# Shaping a nanobody against salmolysin

Our target is salmolysin, a protein from Eubacteriales, and this sequence may represent just one domain of it: MNPIDLIFISTKTMKAYEAFCQPVCKKFQLNQTSFDVLMFLANNPKYNTARDICEIRGIRTGIASVAVDFLVSNGYLLRQSDDIDRRIWRLLITEKSAPIIQEGRAVQQEFGKRLTHGISEEELAAYTQIIQKFKENILAITHNKKGELL

The site is mostly helical, with one short loop. We approach it with this nanobody: QVQLQESGGGLVQAGGSLRLSCTTSGFTFGFSVLSWFRQAPGEEREFVGAIRRADRSTDYADSVKGRFTISRDNAKNTFYLQMNSLKTEDTAVYYCAKAFMVFDPDDPEVYTYWGQGTQVTVSS

Predicted complex (target, then binder):
Amino acid sequence: MNPIDLIFISTKTMKAYEAFCQPVCKKFQLNQTSFDVLMFLANNPKYNTARDICEIRGIRTGIASVAVDFLVSNGYLLRQSDDIDRRIWRLLITEKSAPIIQEGRAVQQEFGKRLTHGISEEELAAYTQIIQKFKENILAITHNKKGELL
Amino acid sequence: QVQLQESGGGLVQAGGSLRLSCTTSGFTFGFSVLSWFRQAPGEEREFVGAIRRADRSTDYADSVKGRFTISRDNAKNTFYLQMNSLKTEDTAVYYCAKAFMVFDPDDPEVYTYWGQGTQVTVSS
Repeated sequence: MNPIDLIFISTKTMKAYEAFCQPVCKKFQLNQTSFDVLMFLANNPKYNTARDICEIRGIRTGIASVAVDFLVSNGYLLRQSDDIDRRIWRLLITEKSAPIIQEGRAVQQEFGKRLTHGISEEELAAYTQIIQKFKENILAITHNKKGELL
Repeated sequence: QVQLQESGGGLVQAGGSLRLSCTTSGFTFGFSVLSWFRQAPGEEREFVGAIRRADRSTDYADSVKGRFTISRDNAKNTFYLQMNSLKTEDTAVYYCAKAFMVFDPDDPEVYTYWGQGTQVTVSS
């Protein structure tokens, strides 16, 4: 397999997903990043800090900050300081977000359905194992680069 | 529309075993997380365990690890909860549920589809 195909497919997958999200984003007057942040928090409530959004969802810090500010200003999220470590700000979903989350989950499910069309469960399981090994190798590559520079 | 249907609940003596089934109708795809939750009267729904459709990895609540096993039969669009060494504190209504694109399956709020529930009663 050509490694450049991995980069190409990842880019095309992201663009196809964003195209699927566009009707919901337009309906609720959200940009794609604000929609992505809201859906990440809805689907992963234990990861509800700005750092989690950046490190796990992979959104750049400045772009994530703008999206969070927009979502808070429009009443979709609340900021609440952590009860144990007051330096940590947690992002809580509000009831106003419920219609967006409902439609966004439907879009995500339909995208996943179409993306996996014609792929058997055995093939998908094998692909999932391969992707996990790629993740481990990528982390090792980046760790070795940093170690050599130190 | 996606529908989930539990079956297999009932009355069982402590130390016994029971197998619950959850059958799905409608479309099912490989990025789904399928889980069991339970709810005793006056309590919140409690995570029991989950299986990821894509890689078949499983997660269990500490309270059921080693006693409960989740499995799938893709040909029948069914997944199961095998419950062994049952205790009276396992008495609850058991629900199957389905979510998509979640990292941690143990929060009921991430689940879009729920079954109607099946009662499990463990007598001493």

Numbering runs sequentially along each chain, without an antibody scheme. The nanobody's third binding loop, CDR3, meets the target loop from Asn44 to Tyr47 and the helical residues Asn43, Gln108 and Gln109. CDR1 lies along target residues Gln109 to Thr116, and CDR2 reaches Glu121 to Thr128.

All the structures and binding effects we discuss come from computational prediction, with no laboratory measurement behind them. Each step mutates the baseline, the best design so far, and is compared with it.

## 1. Position 110

We begin in CDR3 with valine 110 to tyrosine, and predicted affinity decreases sharply. Valine rests against the target's Asn43 and Pro45, whereas the tyrosine variant cannot be placed reliably. A large aromatic ring may simply not fit there, so valine stays.

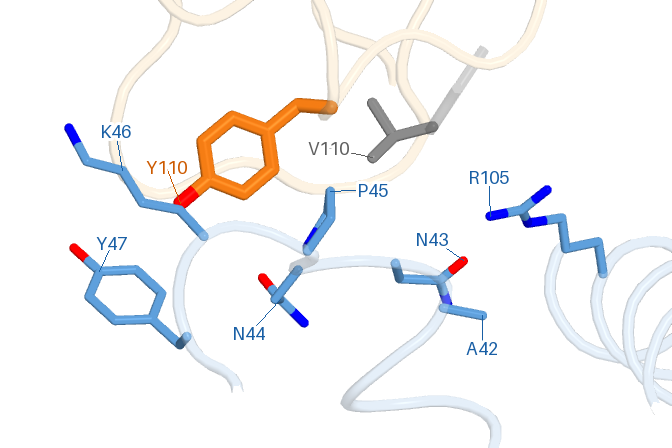
Valine 110 to tyrosine, with the old side chain gray, the new one orange, and target residues including Asn43 and Pro45 blue. Here and below, any dashes link polar atoms that lie close in one sampled model; some don't hold up in repeat predictions, and the text doesn't count them.

## 2. Positions 29, 54, 101 and 103

Next come phenylalanine 29 to glutamate, alanine 54 to tyrosine, methionine 101 to threonine and phenylalanine 103 to histidine. The calculation strongly disfavors the set.

In the baseline, Phe29 covers target Gln109, Gly112 and Lys113, Ala54 meets target Leu124, Met101 meets target Gln108, and Phe103 touches target Phe40, Asn44 and Ile56. The variant has no dependable pose. Packing may suffer in all three binding loops, but we cannot blame any one mutation.

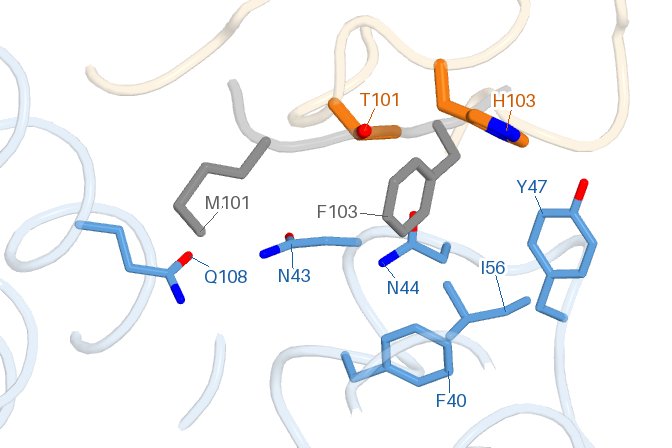
Phenylalanine 103 to histidine and methionine 101 to threonine, near target Phe40, Asn44, Ile56 and Gln108.

## 3. Positions 53 and 112

With arginine 53 to isoleucine and threonine 112 to aspartate, computed binding is essentially unchanged. In CDR2, isoleucine still touches target Glu121 but loses arginine's salt bridge. In CDR3, aspartate turns a glancing contact with target Arg105 into a salt bridge. The loss and gain may cancel, and we keep the baseline.

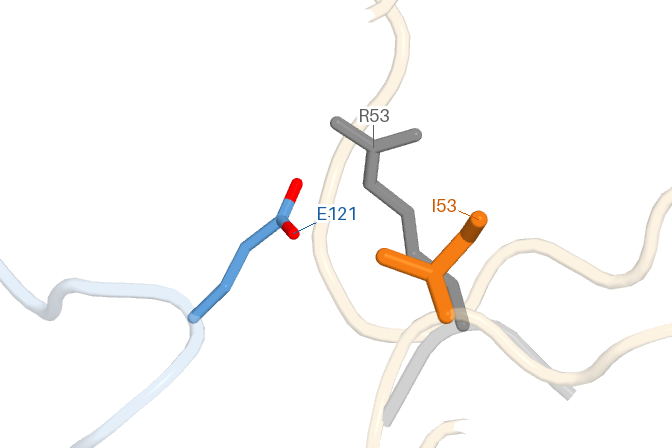
Arginine 53 to isoleucine, beside target Glu121.

## 4. Position 100

Phenylalanine 100 to tryptophan is computed to be unfavorable. This CDR3 ring lies against target Gln108 and Gln109, and with tryptophan the binding pose becomes uncertain. Perhaps the larger ring is hard to accommodate among its present neighbors.

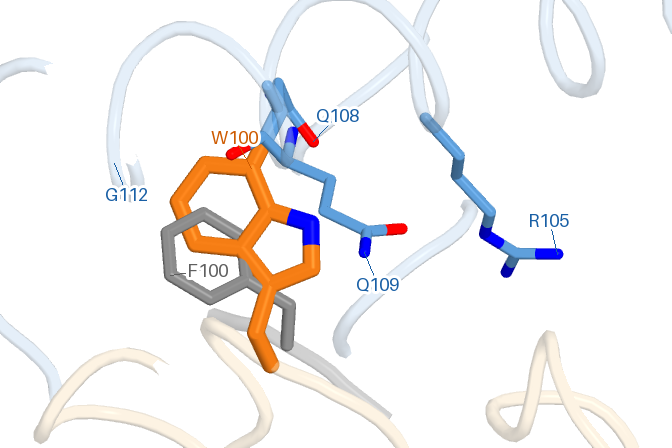
Phenylalanine 100 to tryptophan, with target Arg105, Gln108, Gln109 and Gly112.

## 5. Positions 100 and 104

Now we pair phenylalanine 100 to tyrosine with aspartate 104 to phenylalanine, and computed binding goes down steeply. The first adds a hydroxyl to the ring beside target Gln108 and Gln109. The second removes a salt bridge to target Lys46. That lost charge is a plausible cause, though we have two mutations and no trustworthy structure.

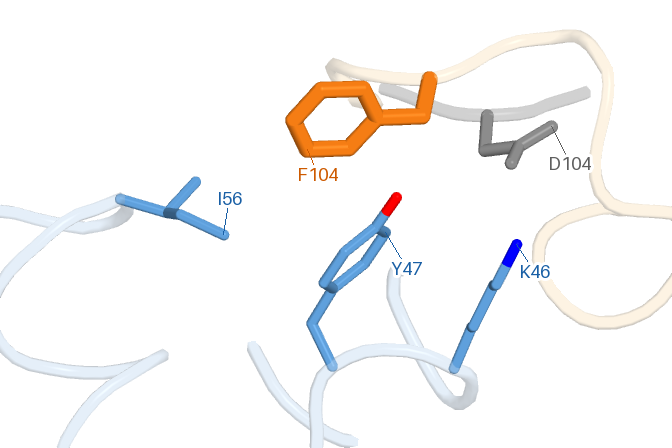
Aspartate 104 to phenylalanine, near target Lys46, Tyr47 and Ile56.

## 6. Positions 27, 30, 53 and 55

This step combines phenylalanine 27 to leucine, glycine 30 to isoleucine, arginine 53 to lysine and aspartate 55 to asparagine. Predicted affinity decreases greatly.

The original residues meet target Lys113, Leu124, Glu121 and Thr128 respectively, the glycine only faintly. No reliable complex emerges for the variant. Replacing flexible glycine with a branched residue could distort CDR1, but that is only one candidate explanation.

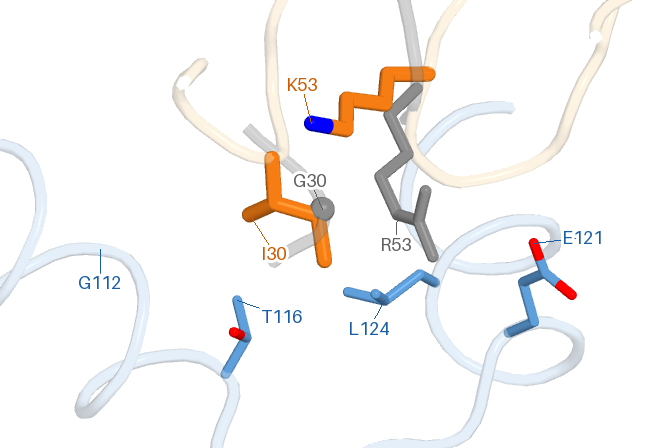
Glycine 30 to isoleucine and arginine 53 to lysine, with target Gly112, Thr116, Glu121 and Leu124.

## 7. Position 110

Valine 110 to asparagine is heavily disfavored by the calculation. Valine's fit against target Asn43 and Pro45 gives way to an uncertain pose. Asparagine is similar in size but polar, so together with the tyrosine result, this suggests a need for something both compact and nonpolar.

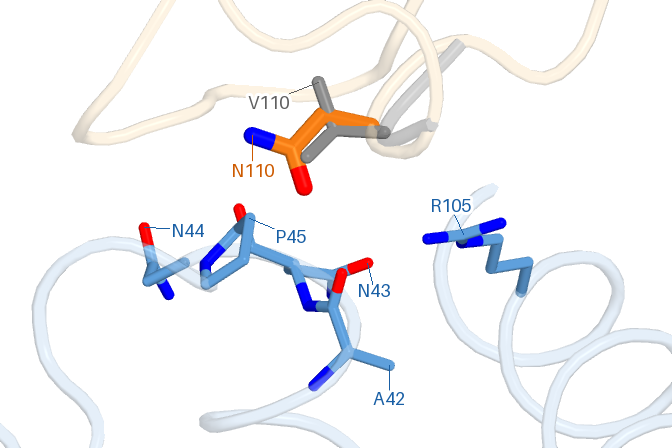
Valine 110 to asparagine, overlaid on the baseline pose near target Asn43, Pro45 and Arg105.

## 8. Position 103

When we change phenylalanine 103 to leucine, predicted affinity increases. The backbone hydrogen bond and packing with target Asn44 survive, while contact shifts from target Phe40 and Ile56 to Tyr47. A smaller hydrophobic side chain may settle more easily against the target loop. Leu103 enters the baseline.

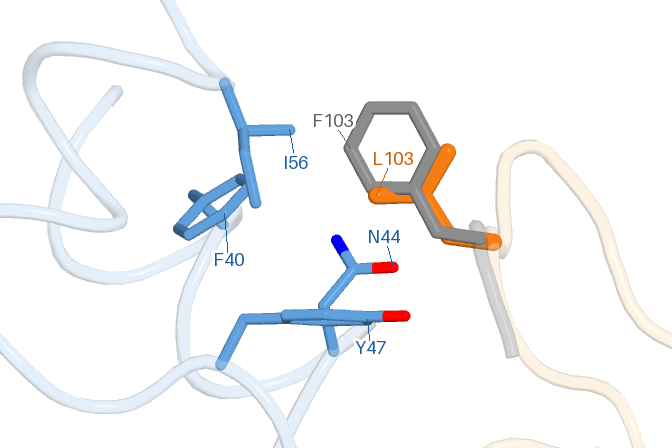
Phenylalanine 103 to leucine, among target Phe40, Asn44, Tyr47 and Ile56.

## 9. Position 29

In CDR1, phenylalanine 29 to tyrosine leaves predicted affinity about level. The ring still covers target Gln109, Gly112 and Lys113, and tyrosine adds a hydrogen bond to the Gln109 backbone. Binder Arg56 also gains a salt bridge to target Glu122. These additions may only repay the cost of displacing water, and Phe29 stays.

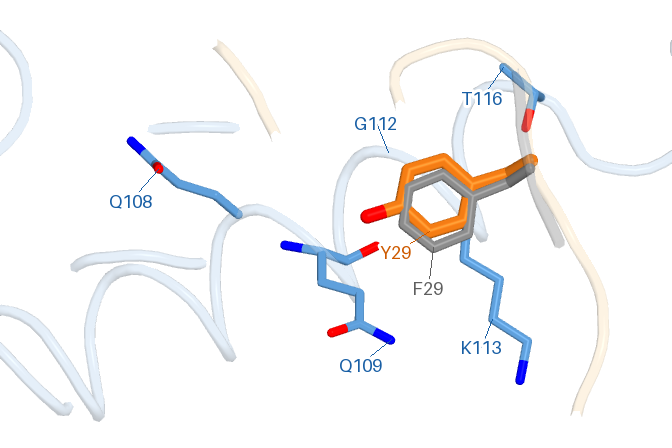
Phenylalanine 29 to tyrosine, alongside target Gln109, Gly112 and Lys113.

## 10. Positions 27, 30, 55 and 103

Here we have phenylalanine 27 to leucine, glycine 30 to tyrosine, aspartate 55 to serine and leucine 103 to phenylalanine. Together they are computed to be highly unfavorable.

They shorten the side chains touching target Lys113 and Thr128, add bulk near target Thr116 and Leu124, and undo step 8. The resulting pose is unreliable. As in step 6, binder positions 27, 30 and 55 change together, so their effects remain entangled.

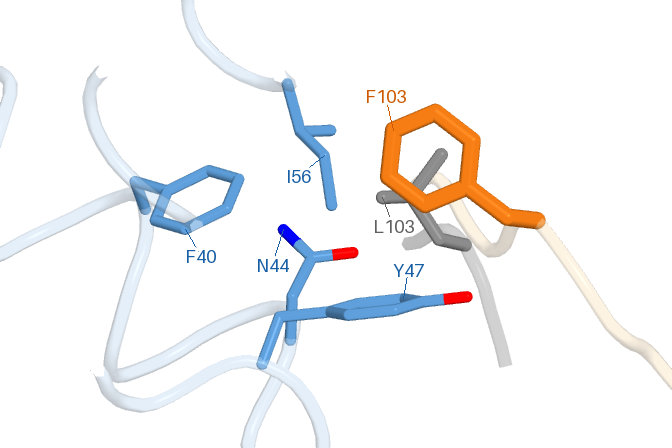
Leucine 103 to phenylalanine, with target Phe40, Asn44, Tyr47 and Ile56.

## 11. Position 107

Aspartate 107 to glycine sends computed binding far down. This CDR3 aspartate leans on target Pro45, and without it the nanobody has no convincing placement. Glycine removes the side chain and frees the backbone, so the loop may lose its shape as well as a contact.

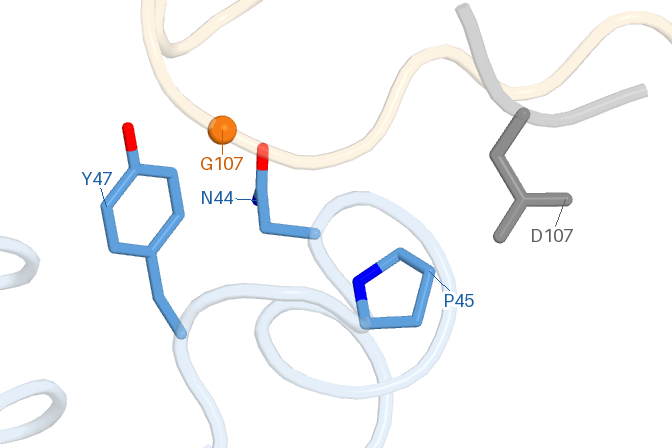
Aspartate 107 to glycine, overlaid on the baseline pose beside target Asn44, Pro45 and Tyr47.

## 12. Position 104

For aspartate 104 to glutamine, the decrease in predicted affinity is large. Aspartate forms a salt bridge with target Lys46, which a neutral amide cannot replace. The variant's pose is uncertain, but we can infer that negative charge probably matters here, in keeping with step 5.

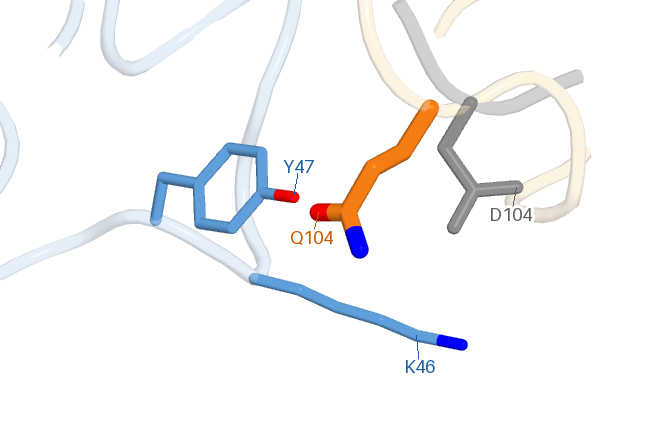
Aspartate 104 to glutamine, beside target Lys46 and Tyr47.

## 13. Position 29

Phenylalanine 29 to lysine is disfavored by the calculation. The ring's packing against target Gln109, Gly112 and Lys113 disappears, and lysine only grazes target Thr116 and Gly118. Binder Tyr113 also loses its hydrogen bond to target Gln109. Repulsion from the target's Lys113 may help steer the new side chain away.

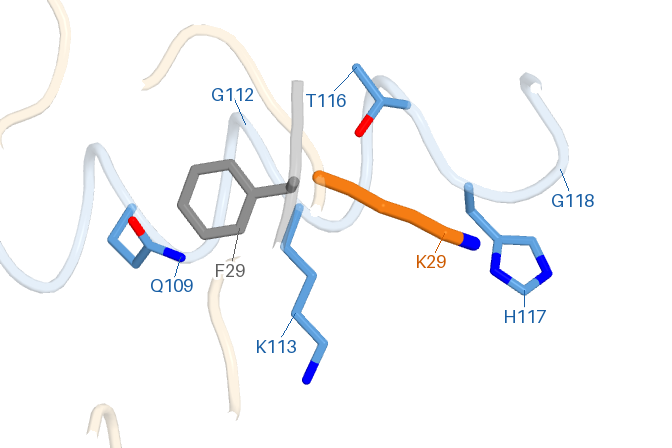
Phenylalanine 29 to lysine, with target Gln109, Lys113, Thr116 and Gly118.

## 14. Position 104

With aspartate 104 to glutamate, computed binding goes up. The longer side chain still touches target Lys46 and, although the salt bridge is gone, adds packing and a hydrogen bond with target Tyr47. Glutamine has similar reach, so the charge seems useful even without a direct ion pair. We carry Glu104 forward.

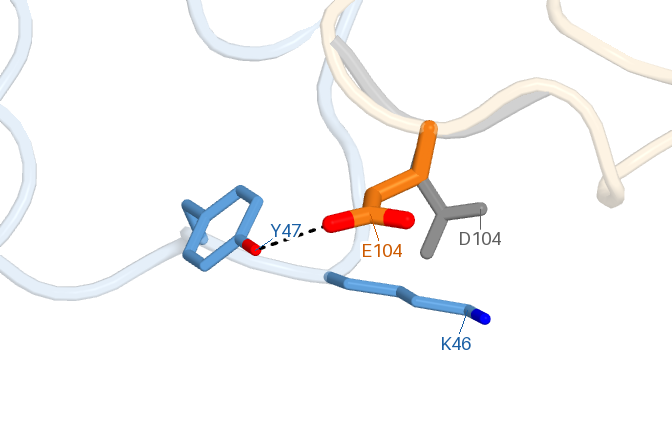
Aspartate 104 to glutamate, beside target Lys46 and Tyr47.

## 15. Position 109

Glutamate 109 to threonine, in CDR3, is computed to be favorable. Glutamate by now only brushes target Arg105, and threonine lightly touches both Arg105 and Pro45. Elsewhere, binder Phe29 loses contact with target Lys113, and binder Arg56 loses a salt bridge to target Glu121. These contacts do not explain the gain, but Thr109 joins the baseline.

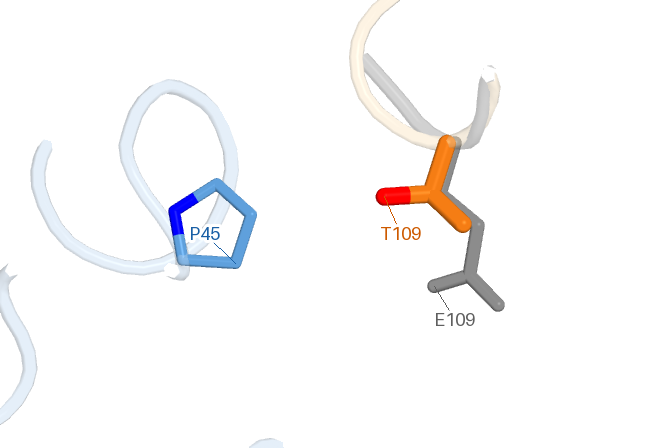
Glutamate 109 to threonine, near target Pro45.

## 16. Positions 30, 56, 103 and 107

Consider glycine 30 to glutamine, arginine 56 to tyrosine, leucine 103 to threonine and aspartate 107 to phenylalanine. Predicted affinity decreases sharply.

In the baseline, Gly30 skims target Thr116 and Leu124, Arg56 pairs with target Glu122, Leu103 sits against target Asn44 and Tyr47, and Asp107 meets target Pro45. Several of these supports may be disturbed at once, and without a credible pose we cannot tell which matters most.

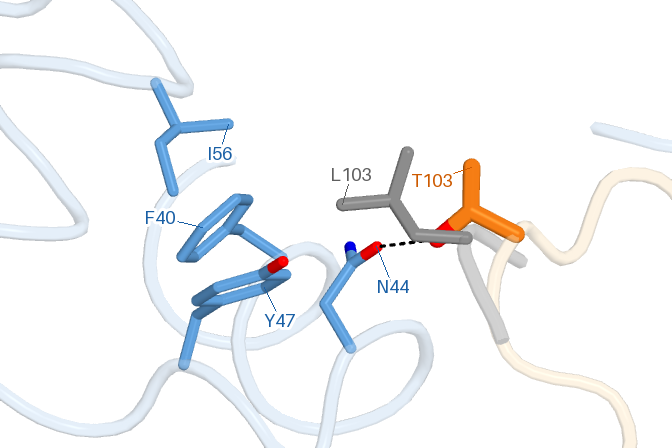
Leucine 103 to threonine, among target Phe40, Asn44, Tyr47 and Ile56.

## 17. Positions 100, 101, 102 and 104

Within CDR3, we combine phenylalanine 100 to tryptophan, methionine 101 to tryptophan, valine 102 to threonine and glutamate 104 to aspartate. The calculation favors this set, and all four enter the baseline.

Position 100 shifts from target Gln109 to Gln108, while position 101 leaves Gln108 and only brushes target Asn43 and Asn44. Where valine rests against target Asn43, threonine hydrogen bonds to its backbone. Asp104 lies along target Asn44 through Tyr47, exchanging the hydrogen bond to Tyr47 for one to the Lys46 backbone. Binder Leu103 also gains contact with target Ile56.

Trp100 alone is disfavored in step 4, and Asp104 trails glutamate in step 14. Their value therefore seems to depend on the surrounding loop, and no single mutation earns the credit.

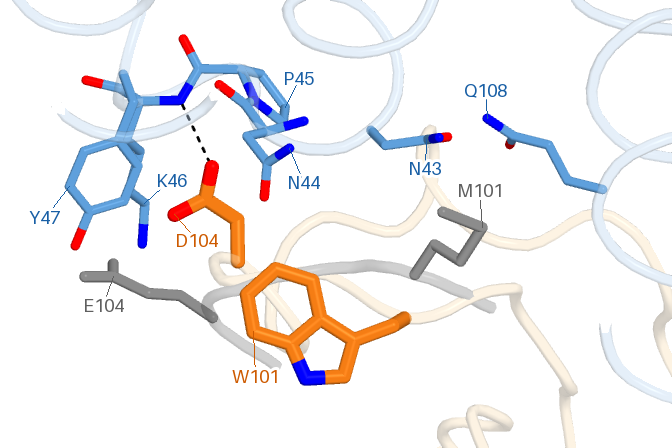
Glutamate 104 to aspartate and methionine 101 to tryptophan, with target Asn43 through Tyr47 and Gln108.

## 18. Positions 29 and 53

We pair phenylalanine 29 to asparagine with arginine 53 to leucine, and predicted affinity increases. In this baseline, Phe29 has no consistent target contact. Asparagine hydrogen bonds to both the backbone and side chain of target Gln109 and lies against Gly112 and Lys113. Leucine gives up arginine's salt bridge and hardly reaches target Glu121. The new hydrogen bonds may outweigh that loss, though neither mutation is tested alone. Both are kept.

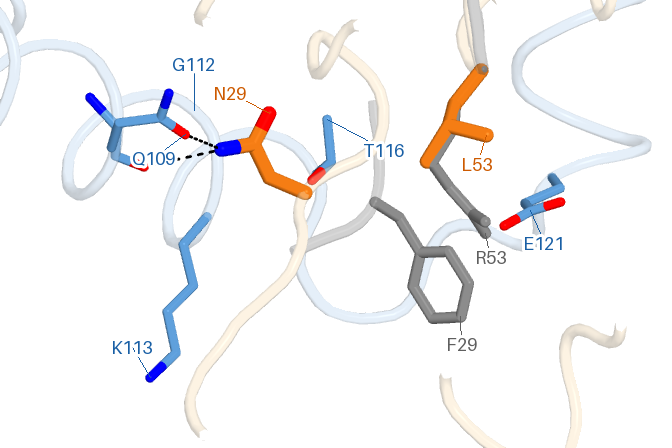
Phenylalanine 29 to asparagine and arginine 53 to leucine, with target Gln109, Gly112, Lys113 and Glu121.

## What the target asks of a binder

Step 18 gives the best design overall, with a confidently modelled interface and predicted affinity far above the start. Its sequence is: QVQLQESGGGLVQAGGSLRLSCTTSGFTNGFSVLSWFRQAPGEEREFVGAIRLADRSTDYADSVKGRFTISRDNAKNTFYLQMNSLKTEDTAVYYCAKAWWTLDPDDPTVYTYWGQGTQVTVSS

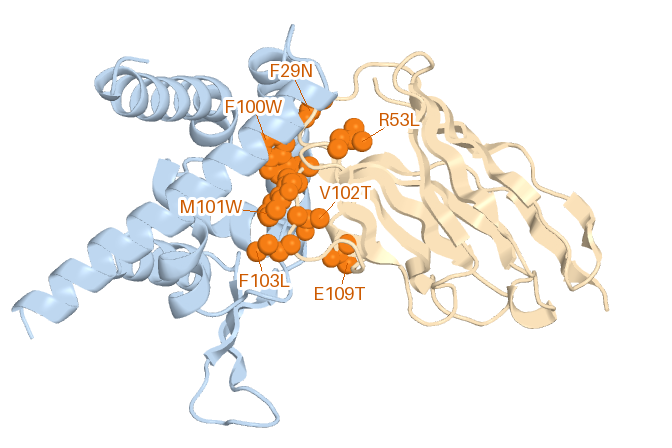
The whole final complex, with the target pale blue, the binder pale orange, and side chains that differ from the start as orange spheres.

Against the target loop, the predictions favor a closely fitted CDR3: leucine at 103, an acidic residue at 104, aspartate at 107 and compact, nonpolar valine at 110. Binder Asp106 supplies a salt bridge to target Lys46, although it is never varied. Threonine is favored at binder position 109 for unclear reasons, while Trp100, Trp101 and Thr102 are supported only as part of a group.

Along the helices, the favored design has a small amide at 29 that hydrogen bonds to target Gln109, flanked by the binder's aromatic Phe27 and Phe31. Framework Arg72 pairs with target Glu121, and the salt bridge from binder position 53 appears dispensable.

In the binder, the predictions argue against tyrosine or asparagine at 110, a neutral residue at 104, glycine at 107 and lysine at 29. Replacing Gly30 also deserves caution: every set that does so is strongly disfavored, though none isolates it.